The target was the HPr family phosphocarrier protein from Ligaoa zhengdingensis.

Target sequence: MKQKSIVLEAPCDIYNSRARDLHYAIQESGGEVFIEKLSSHKSCRGTHLLPILSLGIEKGDQIRLSTSDGHTDLPDLVRVLYQ

Starting nanobody, numbered sequentially along the chain: QVQLVESGGGLVQAGDSLRLSCAASGRTISDYAMAWFRQAPGKEREFVAAIGGNGRFKYYADSVRGRFTISKDNAKNTVNLRMNSLKSEDTAIYYCAAVVSPPGIINLDDEDYKYWGQGTQVTVSS

Computed backbone of the complex, before any changes:
Amino acid sequence: MKQKSIVLEAPCDIYNSRARDLHYAIQESGGEVFIEKLSSHKSCRGTHLLPILSLGIEKGDQIRLSTSDGHTDLPDLVRVLYQ
Amino acid sequence: QVQLVESGGGLVQAGDSLRLSCAASGRTISDYAMAWFRQAPGKEREFVAAIGGNGRFKYYADSVRGRFTISKDNAKNTVNLRMNSLKSEDTAIYYCAAVVSPPGIINLDDEDYKYWGQGTQVTVSS
Repeated sequence: MKQKSIVLEAPCDIYNSRARDLHYAIQESGGEVFIEKLSSHKSCRGTHLLPILSLGIEKGDQIRLSTSDGHTDLPDLVRVLYQ
Repeated sequence: QVQLVESGGGLVQAGDSLRLSCAASGRTISDYAMAWFRQAPGKEREFVAAIGGNGRFKYYADSVRGRFTISKDNAKNTVNLRMNSLKSEDTAIYYCAAVVSPPGIINLDDEDYKYWGQGTQVTVSS
């Protein structure tokens, strides 16, 4: 099982509507996507909104998204954060 | 189309430094995430370091963090990897790779990179 990952600097604080948008994008992908805040080493599944909010991601924080689902397009999922 | 050519590999002793260079042609690298991967005999290719299109966001594998430095020279259309405190475990063929990517995103999986160089051998003897 191969895992795909991207890392990025958060383009915005990921709370309120931005966390909701990311959560919905991950749900629509149908893949299991994990989100990690690198500075704290905390991670969660993107399928639940409350854990995403609990990561406390602010603009500029380095985060990792990963999936074991080979057809999940991770760069496309995070596009919702750049709107 | 982007063509990539690595240079700077060679035989060095443990503790030495070495600088790899990746020359790009065909297009400017300003829109590309650029990465170095390496492959030792009998092992899978592994991520080493990458730099985003804006030249600011950099990411390193844990095994090289603090020892290797990636940098981008847009004027020369090159990406460099300075390798300090080399260990025998760093022995591998080093490959430069590129993909069009948003400036703040770095892909860690080699299957996501579209353009590849031929590789340059780095051998670290004890």

All structures and binding outcomes here were computed, and none was tested by experiment.

## Design 1

The predicted outcome of two binder substitutions, Y to W at position 59 and E to T at position 111, was no real change in binding. In CDR2, W59 kept the packing on target V7 and traded a hydrogen bond to R64 for contact with L38. In CDR3, T111 gave up a salt bridge to target K2. The starting nanobody remained the baseline.

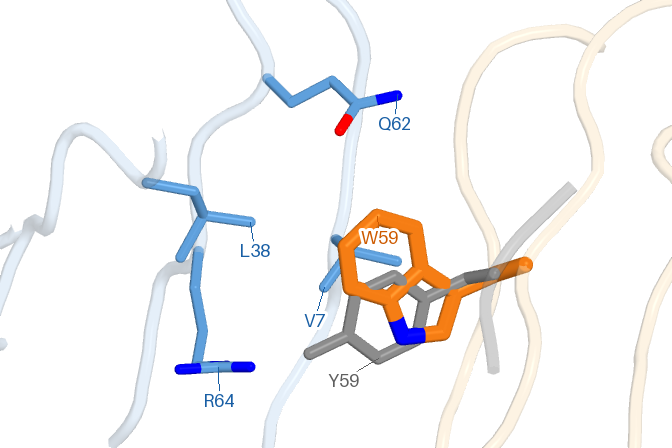
Y to W at position 59 near target V7, L38 and R64, with the old side chain gray, the new one orange and target residues blue. Throughout, dashed lines are the polar contacts of just the one model drawn; the text goes by what most predictions agree on, which may be fewer bonds.

## Design 2

The variant with D to G at position 109 was expected to bind on par with the baseline. This CDR3 aspartate had rested against target K4, whereas glycine only grazed S5. Binder R56 gained a salt bridge to target E9, perhaps offsetting the loss. The substitution was not kept.

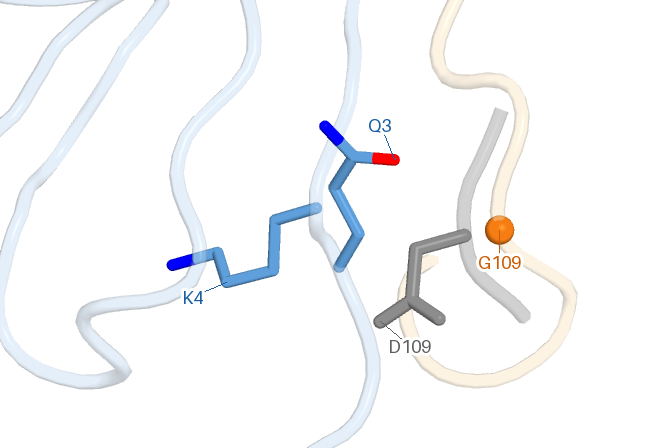
D to G at position 109, beside target Q3 and K4.

## Design 3

With L to I at position 108, the modelled complex became less stable. Leucine had packed on target S5 and V7 and formed a backbone hydrogen bond with S5. Isoleucine retained only V7, and binder I106 lost its own V7 packing. Branching closer to the backbone may have disturbed the fit of CDR3 along this target strand.

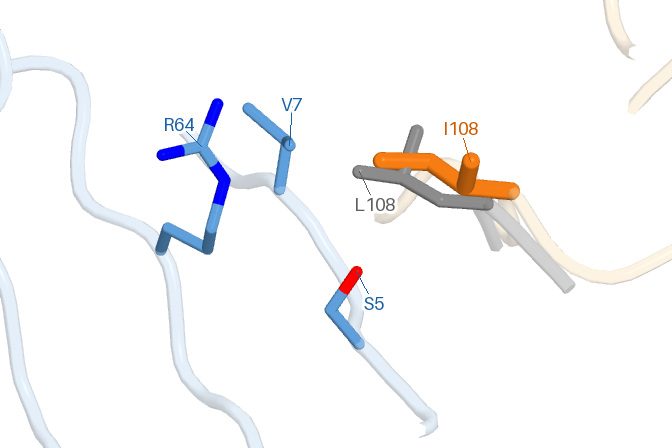
L to I at position 108, near target S5 and V7.

## Design 4

The computed outcome of I to T at position 105 and D to G at position 109 was a gain in binding. T105 kept the contact with target I6, added L8, and used its hydroxyl to hydrogen-bond to Y82. Binder P102 and P103 also settled against the target helix carrying P75, R79 and Y82. Since G109 alone had been neutral, threonine was the likelier cause. This design became the baseline.

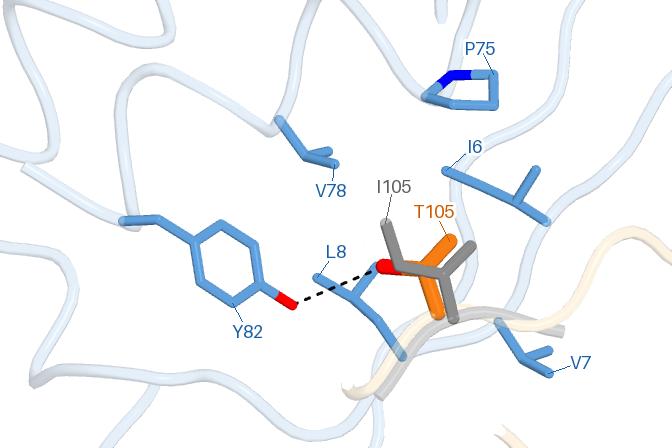
I to T at position 105, among target I6, L8 and Y82.

## Design 5

The variant with P to N at position 102 and T to K at position 105 was predicted to bind far more weakly. No reliable bound arrangement emerged. Asparagine replaced a rigid ring lying on the target helix, and lysine brought a charge near nonpolar target I6 and L8. Either could have been responsible.

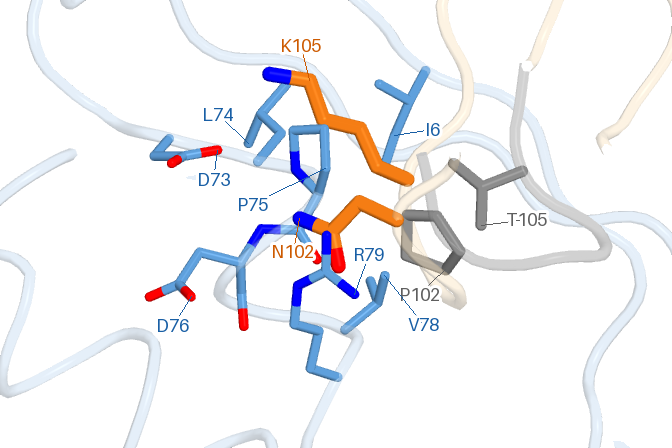
T to K at position 105 and P to N at position 102, laid onto the earlier design's pose near target I6, P75 and R79.

## Design 6

Given Y to S at position 59 and D to S at position 112, the complex was expected to be much less stable. Its geometry was uncertain. D112 only brushed the target in this baseline, so losing the tyrosine's contacts with target V7 and R64 was a plausible, though unisolated, cause.

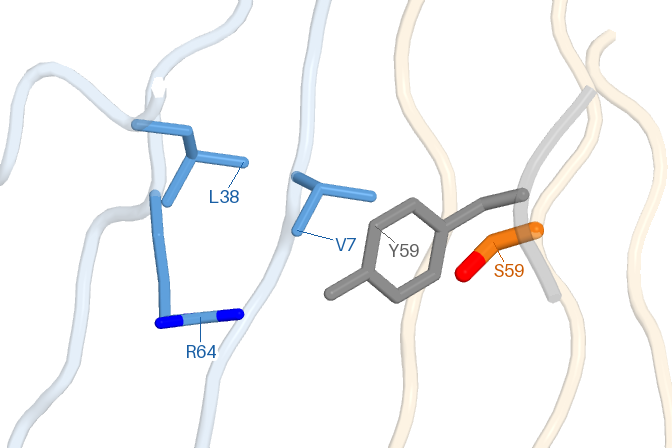
Y to S at position 59, near target V7 and R64.

## Design 7

The predicted outcome of P to S at position 102, G to I at 104, T to L at 105 and I to F at 106 was a large loss of binding. The binder could not be placed with confidence. G104 and I106 had made backbone hydrogen bonds to target E9 and V7, and extra bulk may have obstructed that close approach.

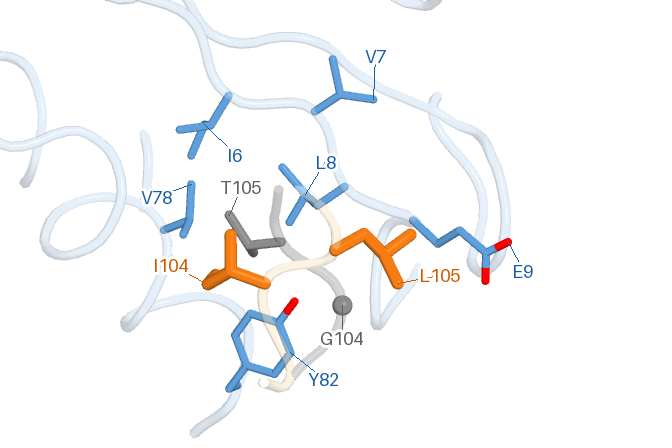
T to L at position 105 and G to I at position 104, near target L8, E9 and Y82.

## Design 8

The variant with S to Y at position 101 and T to M at position 105 was computed to bind far more weakly. Y101 packed on target P75, and M105 reached L8, P75, V78 and Y82. However, the hydrogen bond to Y82 disappeared, and binder P102 and P103 lost packing on the helix. The larger side chains may have displaced the loop.

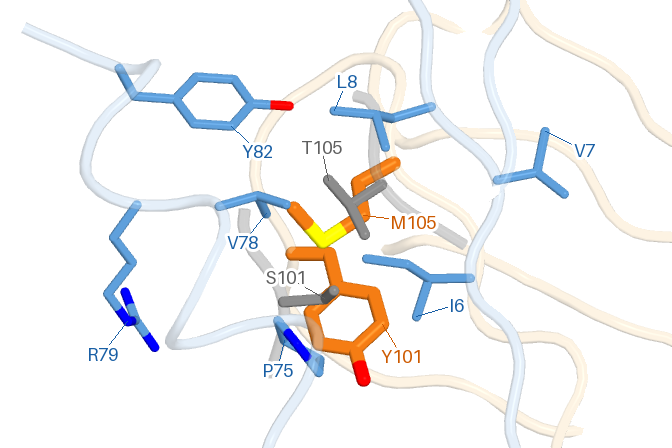
T to M at position 105 and S to Y at position 101, near target L8, P75 and Y82.

## Design 9

With P to E at position 102 and L to Y at position 108, predicted stability fell sharply. No trustworthy pose was found. Although glutamate might seem a natural partner for target R79, the pair altered both the proline on the helix and the leucine on the strand.

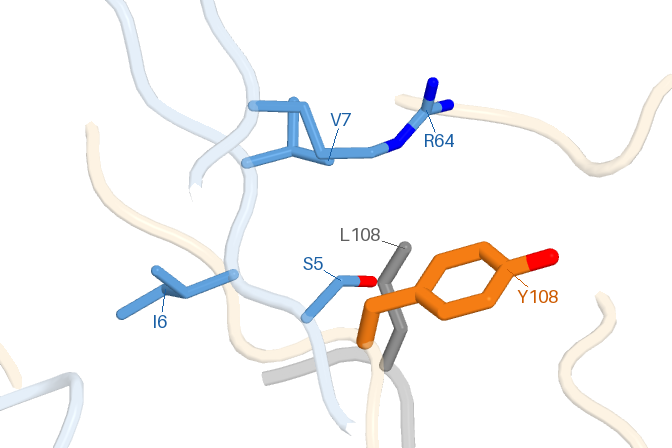
L to Y at position 108, near target S5 and V7.

## Design 10

The expected outcome of F to L at position 57 and L to F at position 108 was a large loss of binding. The binding mode was unresolved. F57 in CDR2 had covered target V7, L8, E9 and Q62, a spread that leucine might not match, while a ring at 108 may have crowded the strand.

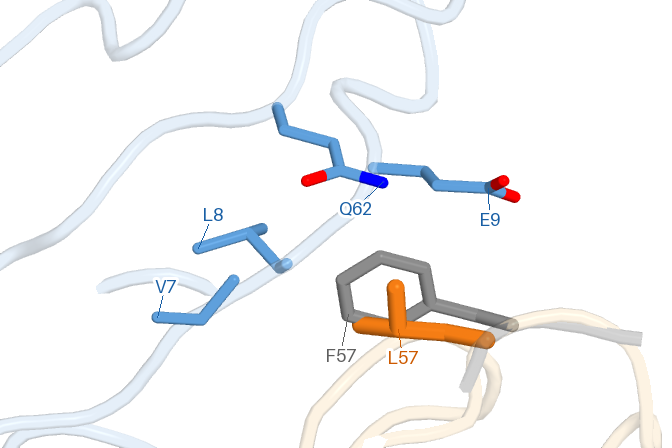
F to L at position 57, near target V7, L8, E9 and Q62.

## Design 11

The variant with D to F at position 112 was predicted to bind far more weakly. Yet this CDR3 position went from skimming the target to packing on its K4, I6 and P75, and binder E111 gained contact with K4. These contacts did not explain the loss.

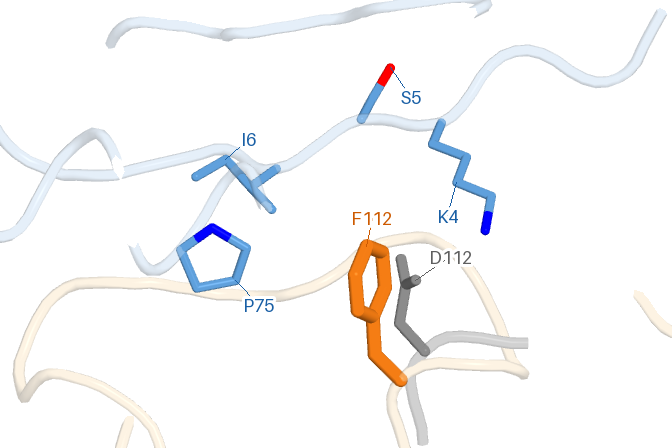
D to F at position 112, near target K4, I6 and P75.

## Design 12

Given T to L at position 105 and I to M at position 106, the modelled complex was much less stable. L105 added target P75 but could not hydrogen-bond to Y82. M106 kept its backbone bond to target V7 without packing on it, and binder P102 lost target R79. Longer side chains apparently fitted this stretch poorly.

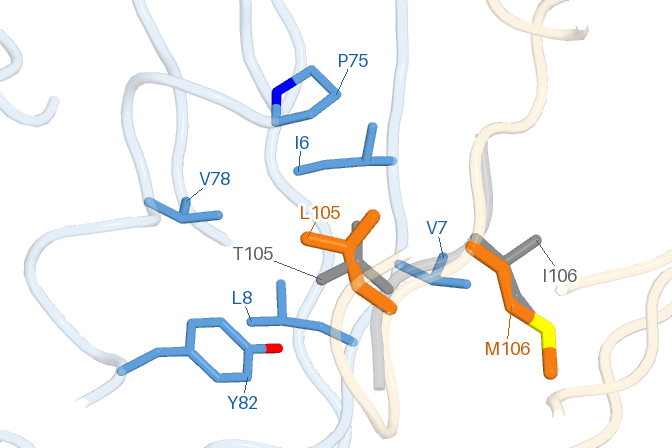
T to L at position 105 and I to M at position 106, near target V7, L8 and Y82.

## Design 13

The computed outcome of I to T at position 106 and N to D at position 107 was a large loss of binding. No dependable pose remained. A hydroxyl beside target V7 and a charge near I6 and P75 may both have been costly to bury.

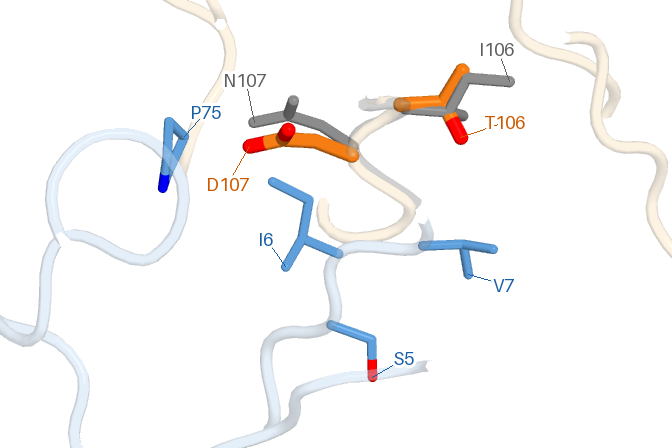
I to T at position 106 and N to D at position 107, near target I6, V7 and P75.

## Design 14

The variant with P to Y at position 102, I to V at 106, G to N at 109 and D to F at 112 was expected to bind more strongly, and it became the baseline. Y102 lay on target V78, R79 and Y82, while V106 preserved the backbone bond and packing with V7. N109 hydrogen-bonded to the backbone of target Q3 and S5, and binder E111 formed a salt bridge with target K4. Binder T105 now packed only on target L8.

F112 touched the same target residues as in design 11, where it had been harmful alone. Its effect may therefore have depended on its neighbors, and no single substitution could be credited.

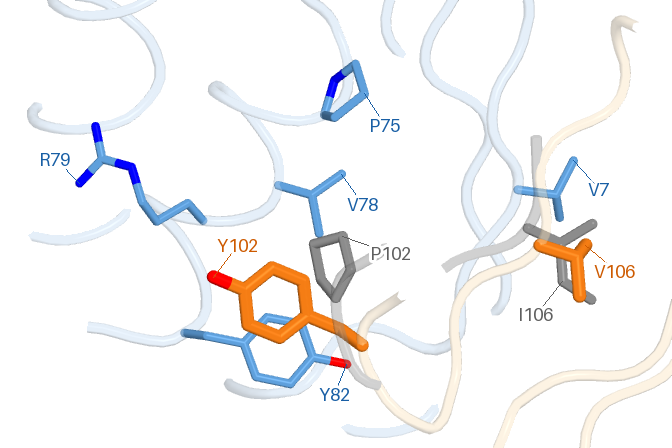
P to Y at position 102 and I to V at position 106, near target V7, V78, R79 and Y82.

## Design 15

With Y to L at position 102, G to Y at 104, T to I at 105 and L to N at 108, the complex was predicted to be much less stable. The pose became unreliable. The set removed the ring on the target helix and altered residues bonded to the backbone of target E9 and S5, leaving several possible causes.

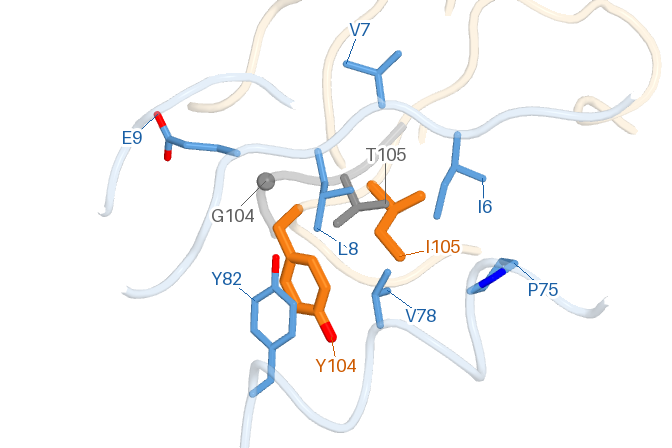
G to Y at position 104 and T to I at position 105, near target L8, E9 and Y82.

## Design 16

The predicted outcome of N to Y at position 107 was a gain in binding. Asparagine had packed on target I6, and tyrosine extended that contact to P75. Its ring probably covered the nonpolar surface between strand and helix more fully. This design became the baseline.

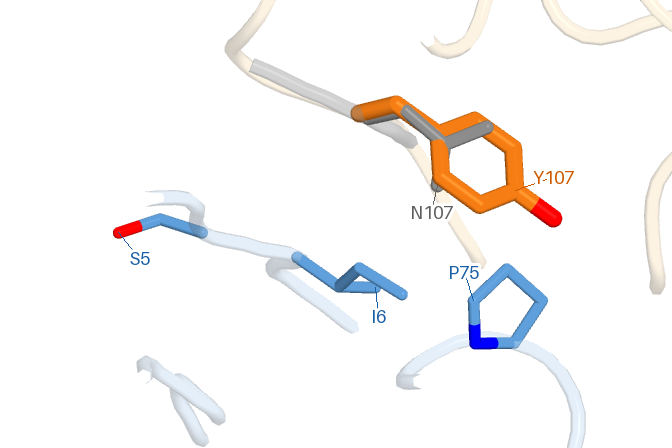
N to Y at position 107, near target I6 and P75.

## Design 17

The variant with T to I at position 105 was expected to bind on par with the baseline. I105 kept target L8 and added Y82, but binder Y102 lost target V78 and binder P103 lost Y82. Threonine no longer had its hydrogen bond in this baseline, which may explain why it now held no advantage. The substitution was not kept.

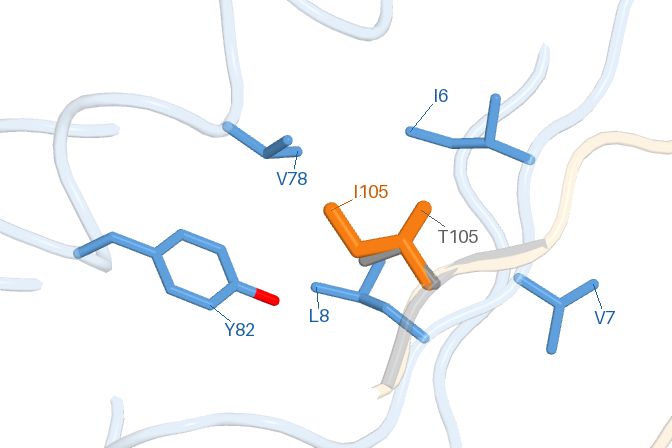
T to I at position 105, near target L8, V78 and Y82.

## What the target favored

Design 16 was the best overall, with a confidently modelled interface and far stronger predicted binding than the start. It carried the substitutions Y102, T105, V106, Y107, N109 and F112.

Final sequence: QVQLVESGGGLVQAGDSLRLSCAASGRTISDYAMAWFRQAPGKEREFVAAIGGNGRFKYYADSVRGRFTISKDNAKNTVNLRMNSLKSEDTAIYYCAAVVSYPGTVYLNDEFYKYWGQGTQVTVSS

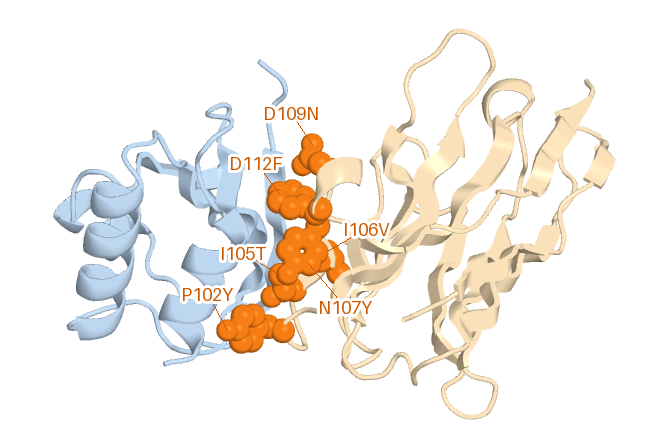
The final complex, with the target pale blue, the binder pale orange and side chains that differ from the start as orange spheres.

The predictions favored a CDR3 running along the target strand, with backbone hydrogen bonds from binder G104, V106 and L108 to target E9, V7 and S5. They favored glycine at 104, compact branched side chains at 105 (threonine or isoleucine) and 106 (valine or isoleucine), and leucine at 108.

Around that core, the favored binder placed rings on the target: F57 and an aromatic at 59 over V7, Y102 and P103 on the helix, and Y107 across I6 and P75. Binder N109 and E111 supplied polar contacts around target K4, while F112 appeared in an improved design only alongside other changes.

The predictions disfavored isoleucine at 108 and, though tested only in combinations, bulk at 104, longer side chains at 105, added polarity at 106 and charge at 107. They also favored preserving the loop's fit to both strand and helix over simply adding contacts.